User: A tyrosine on one of the target's strands meets the CDR3 loop of this nanobody. The target is a DUF973 family protein from Stygiolobus, possibly just one domain of it.

Target: MSNSNTQYNYTPYNNNPTSTQPSSQANLVKYVKVGEVYLNGMVRLHLYSLGQVYLLSAQIDGTSYTSQVINPRYLMKGYNEVTIYFSSMLNSLRVGERVIVMLITADNDTVGIPAVVLA

Starting nanobody: QVQLVESGGGSVQAGGSLRLSCVASGDTSNIYLMGWFRQAPGKEREGVAALFTRSGNTYYADSVKGRFTVSLDNAKNTVYLQMNSLKPEDTALYYCAAEDWNVGRWSSPDDYKYWGQGTQVTVSA

Folding the sequences together gives this model.
């Protein structure tokens, strides 16, 4: 693969963009195991980050449930246990349901994390 | 196992339109993400558009926003890519892809388990 212009991947400051897209913080995030969703509004994710990532918000795909209450917001390289608090009961979900938790990173990209409703 | 079969490719002049179809068969009940990728000769396969099957949420590459539309017909297990205002740069082999619950980035080919064989789109100036 040619790297004739390796700076293409960045923001408006890249004066000579190439066809490759900028590195994404979402691309650094992997999950270690399926996340847990609790109907009281707590969600726990088990993530591995390949670098530093800042999480802006979370959404449960297919619902209107969103949250900006995420602890920790900054993911360090390595394993991170992330807890997300939604402000309301998640009453449209059912125990046993498979969902996707969409994480929005600081660069406004997204990554989906599989999770299951436990209680 | 899921099998994906693309159709609808062809040749068109710049400014024209094509609609690609991808029929999914087999154990499709566990598919959570369906996407369209393309690969021009000598280039890497790139994400074009994707749709999360439960929500209907769609995602697009910046280069195709406003011109391409992805949609799903659940009754036919078919995902479509409507391509309008086609440009020569859109010339590529277009692949349908699908993923189960173990999703990731919609645009990453490594995050998709199932692939079709592709359908050629050629856009002449």
């Amino acid at each position: 693969m040619s790297n004739s212009n390796t700076q293409y991947n960045y923001t408006p400051y890249n004066n000579n963009p190439t066809s490759t897209q900028p590195s994404s913080q979402a691309n650094l995030v992997k999950y270690v195991k399926v996340g847990e969703v609790y109907l009281n509004g707590m969600v726990r994710l088990h993530l591995y980050s390949l670098g530093q990532v800042y999480l802006l918000s979370a959404q449960i795909d297919g619902t209107s449930y969103t949250s900006q209450v995420i602890n920790p917001r900054y993911l360090m390289k390595g394993y991170n246990e992330v807890t997300i608090y939604f402000s309301s009961m998640l009453n449209s979900l059912r125990v046993g349901e498979r969902v996707i938790v969409m994480l929005i990173t600081a660069d406004n990209d997204t990554v989906g994390i599989p999770a299951v409703v436990l209680a | 196992q899921v099998q994906l079969v693309e159709s609808g490719g062809g040749s068109v002049q710049a400014g024209g339109s094509l609609r690609l179809s991808c029929v999914a068969s087999g154990d499709t009940s566990n598919i959570y993400l369906m996407g369209w990728f393309r690969q021009a000769p000598g280039k890497e396969r790139e994400g074009v558009a994707a749709l999360f099957t439960r929500s209907g949420n769609t995602y697009y590459a910046d280069s195709v926003k406003g011109r391409f539309t992805v949609s799903l017909d659940n009754a036919k297990n078919t995902v479509y890519l409507q391509m309008n205002s086609l440009k020569p740069e859109d010339t590529a082999l277009y692949y349908c892809a699908a993923e189960d619950w173990n999703v990731g980035r919609w645009s990453s080919p490594d995050d998709y388990k199932y692939w079709g064989q592709g359908t050629q789109v050629t856009v002449s100036a």

How does the binder sit?

Expert: Every structure and binding verdict here is computed, not measured. Numbering is sequential along each chain, rather than by an antibody scheme. The binder's CDR3 lies against target strands bearing Tyr31, Ile100 and Gly112, while CDR2 reaches the target's loop residue Asp61. Each design alters the template, the best binder so far.

User: What's the verdict on Trp101Asn with Gly104Ile? In CDR3, Trp101 rests against target Val34, Arg98 and Pro114 through Val116, and Gly104 makes a backbone hydrogen bond with target Gly112.

Expert: Much weaker predicted binding, with no reliable pose. Losing the broad ring or crowding the backbone pairing could each explain it.

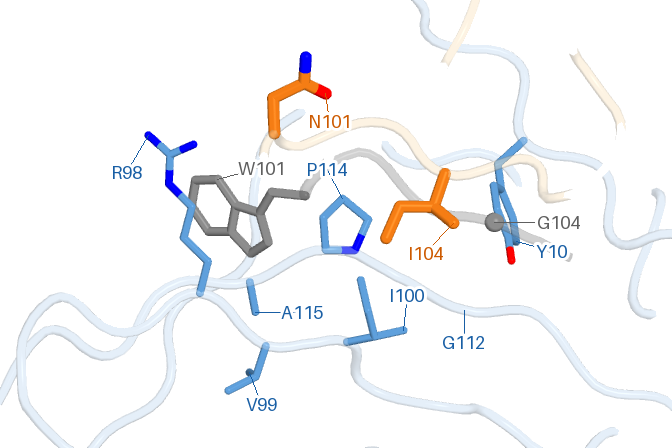
Trp101Asn and Gly104Ile near target Arg98, Gly112 and Pro114, with old side chains gray, new ones orange and target residues blue. Only one of the repeated predictions is pictured each time, with dashes for its possible hydrogen bonds; only those that persist from model to model count as bonds in the text.

User: How would Ser55Gly with Tyr59Pro fare? In CDR2, Ser55 hydrogen-bonds to target Asp61, and Tyr59 grazes target Met102 and Thr110.

Expert: Likely on par, so the template stays. In a shifted pose, Gly55 bonds to target Asp61 through its backbone, perhaps replacing the serine's contribution. Pro59 makes no lasting contact.

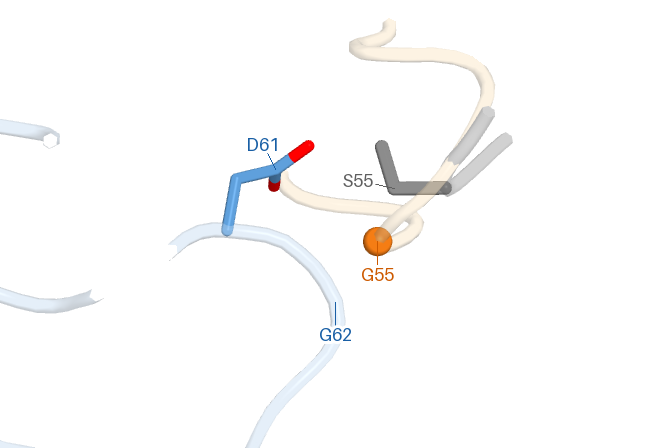
Ser55Gly beside target Asp61 and Gly62.

User: Is Tyr59Phe with Trp101Leu, at that marginal tyrosine and well-packed tryptophan, a gain or a loss?

Expert: A large predicted loss, without a dependable pose. Since proline was tolerated at 59, the likelier cause is leucine covering less surface than tryptophan.

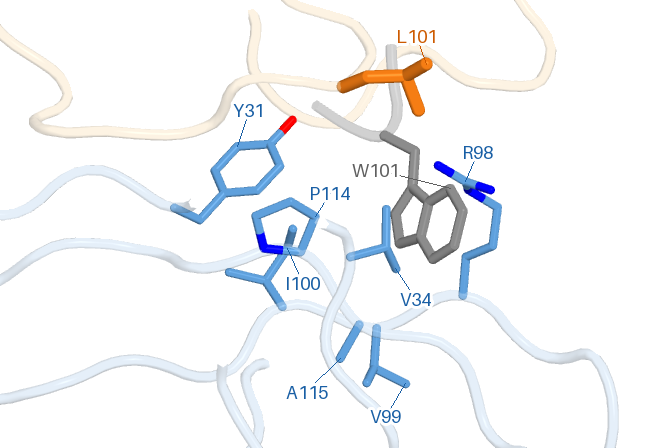
Trp101Leu near target Val34, Arg98 and Pro114.

User: Is the design with Tyr32Leu, Ser55Val and Arg105Tyr predicted to bind more or less avidly? CDR1's Tyr32 touches target Ile100, and Ser55 bonds to target Asp61. CDR3's Arg105 lies against target Ala26 and Asn27 and salt-bridges target Asp109.

Expert: Far less avidly, by prediction. No trustworthy pose emerges, and the three effects cannot be separated.

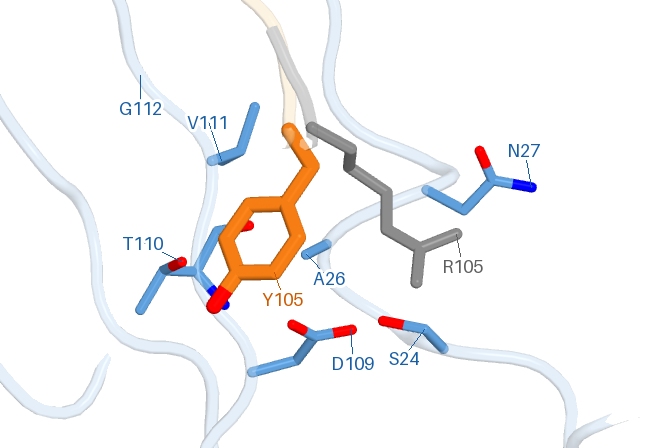
Arg105Tyr near target Ala26, Asn27 and Asp109.

User: What's the verdict on Phe52Tyr with Ser55Asp? CDR2's Phe52 contacts target Ile100 and Met102, while Ser55 pairs with target Asp61.

Expert: Much weaker predicted binding, and the placement is uncertain. Asp55 would bring a negative charge beside target Asp61, so repulsion is plausible.

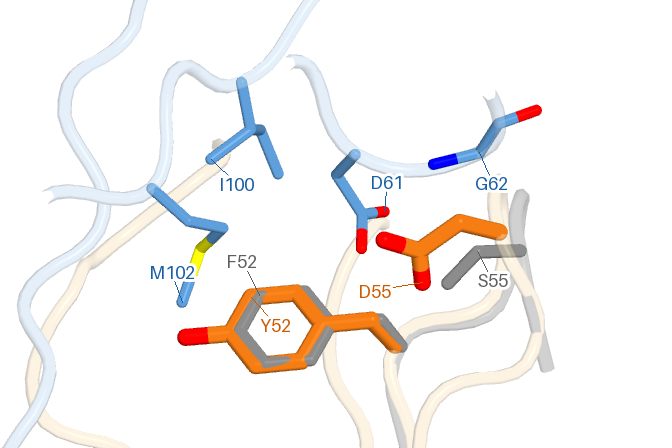
Phe52Tyr and Ser55Asp near target Asp61, Ile100 and Met102.

User: How would Phe52Tyr fare with Asn57Arg? CDR2's Asn57 also hydrogen-bonds to target Asp61.

Expert: Likely better, and this becomes the template. The pose shifts, Tyr52 keeps both hydrophobic contacts, Arg57 salt-bridges target Asp61, and Tyr59 settles against target Thr110. Charge pairing may help, though neither substitution is isolated. Tyr52's tolerance here points to Ser55Asp in the previous loss.

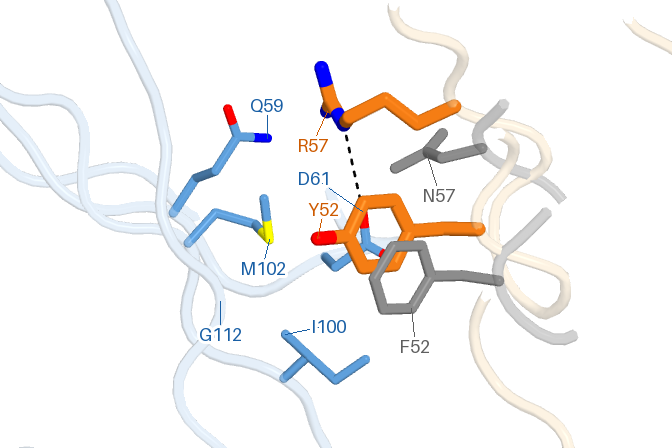
Phe52Tyr and Asn57Arg near target Asp61, Ile100 and Met102.

User: Is Tyr52Ile with Ser107Thr a gain or a loss? Tyr52 covers target Ile100 and Met102; CDR3's Ser107 has no consistent contact.

Expert: A large predicted loss, with no convincing pose. Isoleucine may fit those side chains less well than a flat ring, or threonine may disturb the loop.

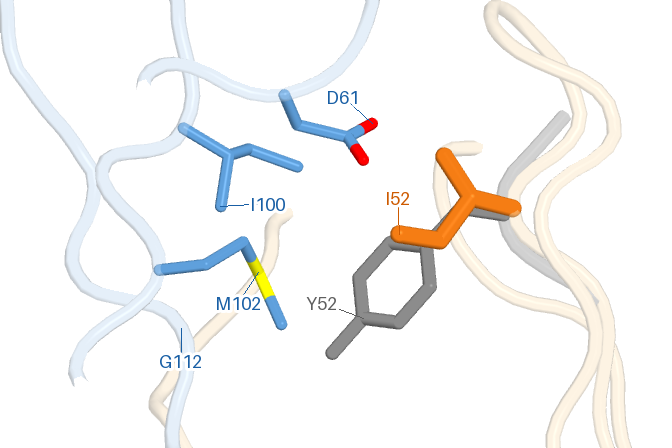
Tyr52Ile near target Ile100 and Met102.

User: Is Arg57Ala with Asn102Val expected to bind more or less avidly? Arg57 has its salt bridge, and CDR3's Asn102 touches and hydrogen-bonds to target Tyr31.

Expert: Far less avidly, as modelled. The binder shifts, Ala57 loses contact, and Ser55 stops packing against target Asp61. Val102 still touches target Tyr31, without the bond. Shedding two polar links at once probably contributes.

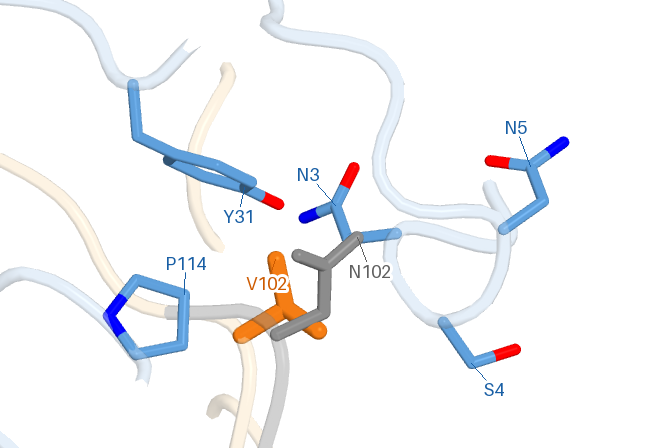
Asn102Val near target Tyr31 and Pro114.

User: What's the verdict on Val103Leu with Arg105Gln? CDR3's Val103 sits against target Ile100 and Gly112; Arg105 bonds to target Asn27 and Asp109.

Expert: Much weaker predicted binding. In the altered pose, Leu103 loses target Gly112, and Ser55 loses its packing on target Asp61. Gln105 touches target Asn27 and hydrogen-bonds to target Asp109, without charge pairing. Leucine may be too long for valine's space.

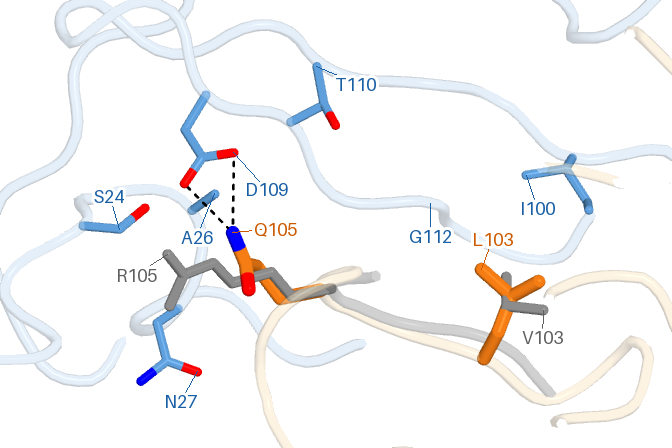
Val103Leu and Arg105Gln near target Asn27, Ile100, Asp109 and Gly112.

User: How would Ser55Thr with Asn102Phe fare, replacing partners of target Asp61 and Tyr31?

Expert: Likely far worse, with no settled pose. Threonine keeps a hydroxyl but adds a branch that may crowd the site, while phenylalanine cannot make asparagine's hydrogen bond.

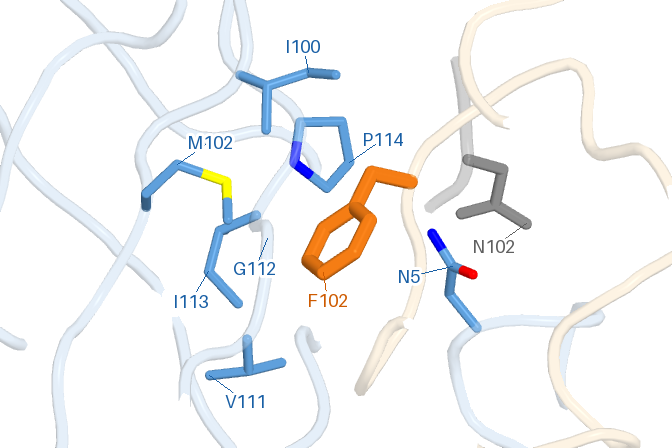
Asn102Phe near target Ile100, Ile113 and Pro114.

User: Is Asn102Trp with Asp111Ser a gain or a loss? Asn102 bonds to target Tyr31, and CDR3's Asp111 just brushes target Lys30.

Expert: A large predicted loss. There is no reliable pose, so contacts cannot show which substitution matters.

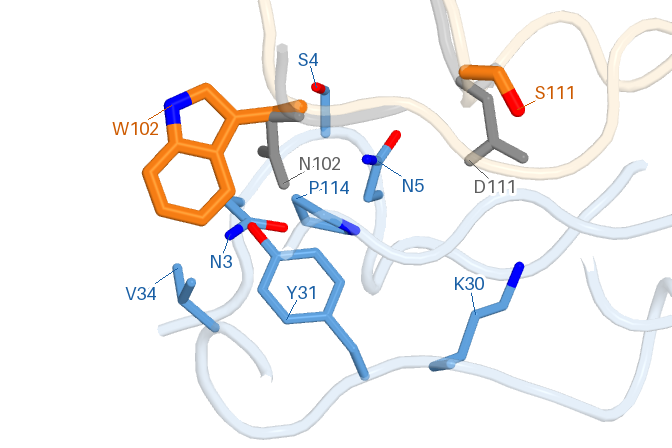
Asn102Trp and Asp111Ser near target Lys30, Tyr31 and Val34.

User: Is Ser55Thr with Arg105Lys predicted to bind more or less avidly? The old residues bond to target Asp61 and to target Asn27 and Asp109, respectively.

Expert: Far less avidly, by prediction, and without a credible pose. Both Thr55 designs fare badly, which suggests little room there, although lysine might also fail to reproduce arginine's bonds.

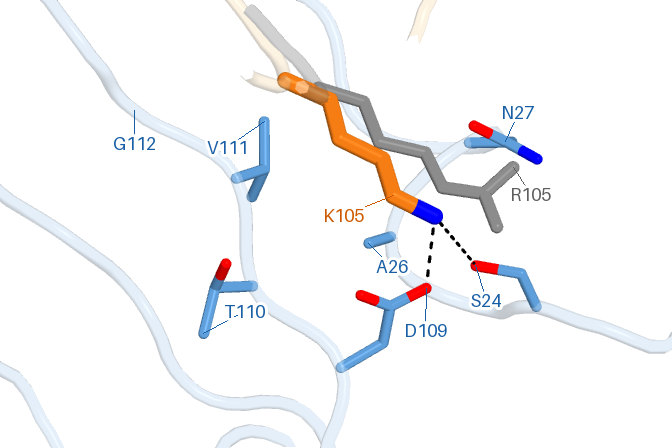
Arg105Lys near target Asn27 and Asp109.

User: What's the verdict on Arg57His with Ser107Pro? Arg57 pairs with target Asp61, and Ser107 has no regular partner.

Expert: Much weaker predicted binding, with the pose unresolved. Histidine is shorter and mostly neutral, and proline may distort CDR3.

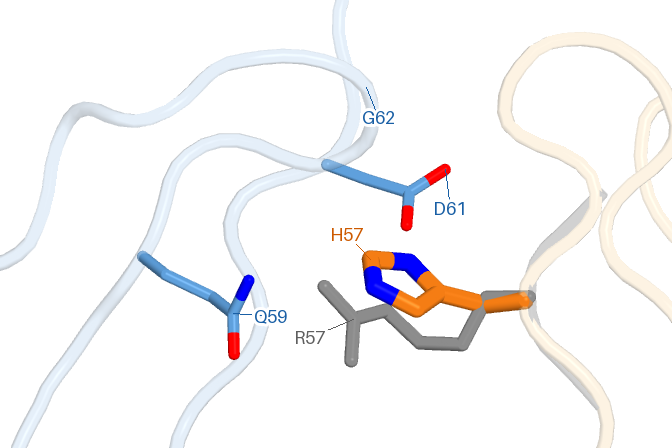
Arg57His near target Gln59 and Asp61.

User: How would Tyr59Ile with Gly104Lys fare? Tyr59 now contacts target Met102 and Thr110, and Gly104 pairs with target Gly112.

Expert: Likely far worse. Ile59 only skims target Asp109 and Thr110, and Lys104 meets target Tyr31 instead. As the binder moves, Val103 leaves target Gly112, and target Asp61 loses Arg57's salt bridge and Ser55's packing. A side chain at 104 may prevent the backbones from approaching.

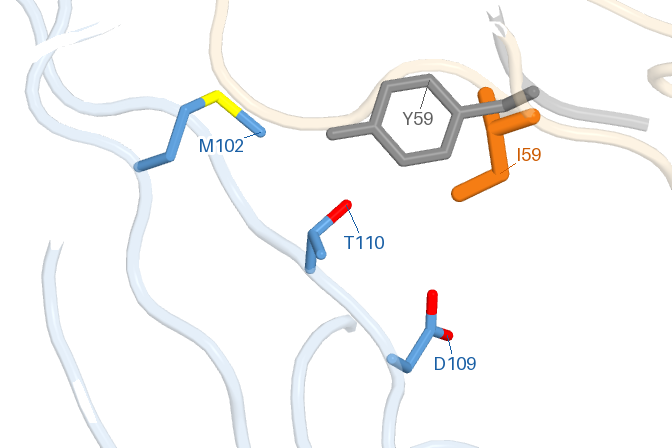
Tyr59Ile near target Met102, Asp109 and Thr110.

User: Are Leu33Ala, Arg57Ser and Glu99Leu a gain or a loss? Only Arg57 has a steady partner, target Asp61.

Expert: A large predicted loss, with no dependable pose. Serine cannot form the salt bridge, and the other two substitutions might unsettle CDR1 and CDR3.

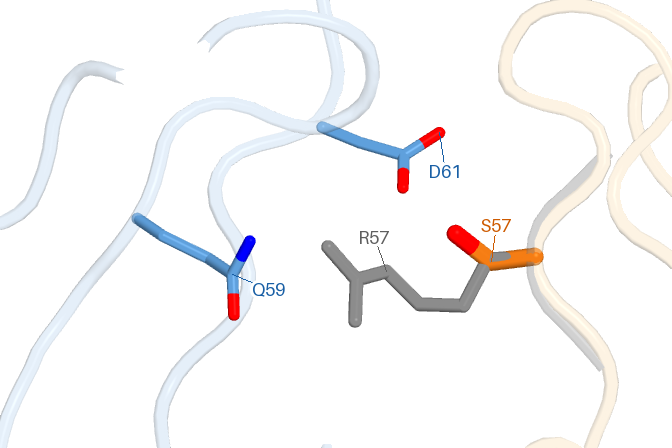
Arg57Ser near target Gln59 and Asp61.

User: Is Asn102Asp with Arg105Tyr expected to bind more or less avidly? Asn102 bonds to target Tyr31, and Arg105 to target Asn27 and Asp109.

Expert: Far more avidly, by prediction, making this the template. The pose adjusts, and Asp102 keeps both packing and bond with target Tyr31. Tyr105 spreads across target Ser24, Ala26, Asn27 and Asp109, hydrogen-bonding to the last. Broader packing may outweigh the lost salt bridge, though Asp102 could contribute too. Tyr105's earlier poor result may therefore reflect its companions or that template.

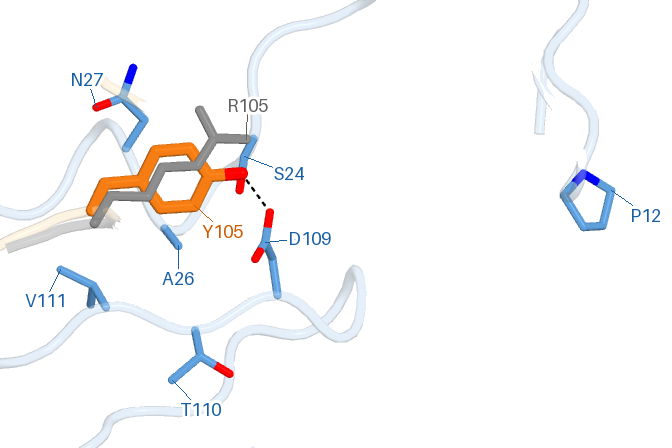
Arg105Tyr near target Ser24, Ala26, Asn27 and Asp109.

User: What's the verdict on Arg57Lys, Asp102Trp and Trp106Tyr? Arg57 now bonds to target Gln59 and Asp61, Asp102 bonds to target Tyr31, and CDR3's Trp106 grazes target Asp109 and Thr110.

Expert: Stronger predicted binding, so all three enter the template. Trp102 lies against target Tyr31 and Val34, Tyr106 touches and hydrogen-bonds to target Asp109, and Lys57 merely brushes target Met102. The pose shifts, parting Tyr52 from target Ile100 and Tyr105 from target Ser24, and breaking Gly104's backbone bond.

The new aromatic contacts may repay those losses. Position 57's salt bridge is dispensable here, and Trp102's earlier setback may owe to Asp111Ser or different surroundings.

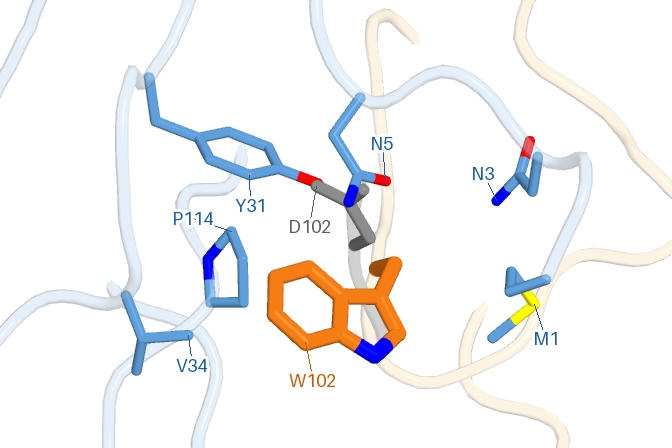
Asp102Trp near target Tyr31, Val34 and Pro114.

User: How would Tyr52Phe with Tyr59Ser fare? These tyrosines rest on target Met102 and Thr110, respectively.

Expert: Likely far worse, with no reliable pose. Phe52 and a nonaromatic position 59 were each tolerated earlier, so this pose may depend more on the tyrosines.

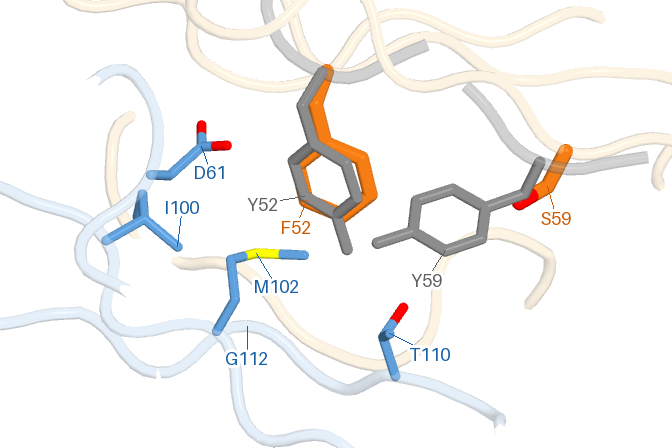
Tyr52Phe and Tyr59Ser near target Met102 and Thr110.

User: Which design is best overall?

Expert: The one carrying Phe52Tyr, Asn57Lys, Asn102Trp, Arg105Tyr and Trp106Tyr. It is predicted to bind far better than the start, with a confidently modelled interface.

Sequence: QVQLVESGGGSVQAGGSLRLSCVASGDTSNIYLMGWFRQAPGKEREGVAALYTRSGKTYYADSVKGRFTVSLDNAKNTVYLQMNSLKPEDTALYYCAAEDWWVGYYSSPDDYKYWGQGTQVTVSA

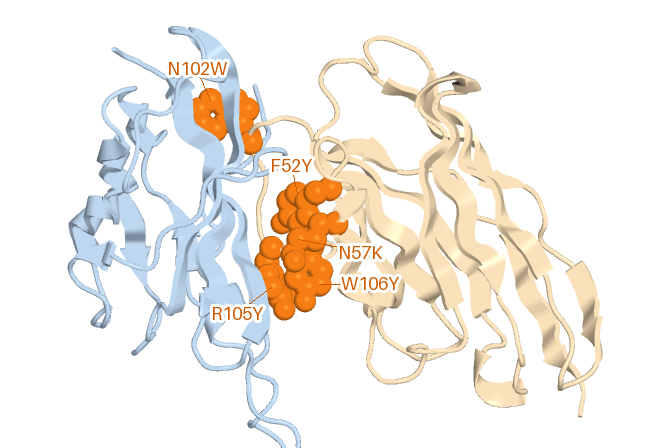
The final complex, with target pale blue, binder pale orange and side chains differing from the start as orange spheres.

User: What does this target want from a binder?

Expert: The predictions favor an aromatic CDR3. Trp101 covers target Val34, Arg98 and Pro114 through Val116, bonding to the backbone of target Val99 and Ala115. Trp102 meets target Tyr31, compact Val103 fits target Ile100 and Gly112, and tyrosines at 105 and 106 offer hydroxyls to target Asp109. Binder tyrosines 32, 52 and 59 cover target Ile100, Met102 and Thr110, while small Ser55 bonds to target Asp61.

They disfavor shrinking Trp101, enlarging Val103 or Gly104, and branched or acidic residues at 55. Those warnings remain inferences, because every design combines substitutions.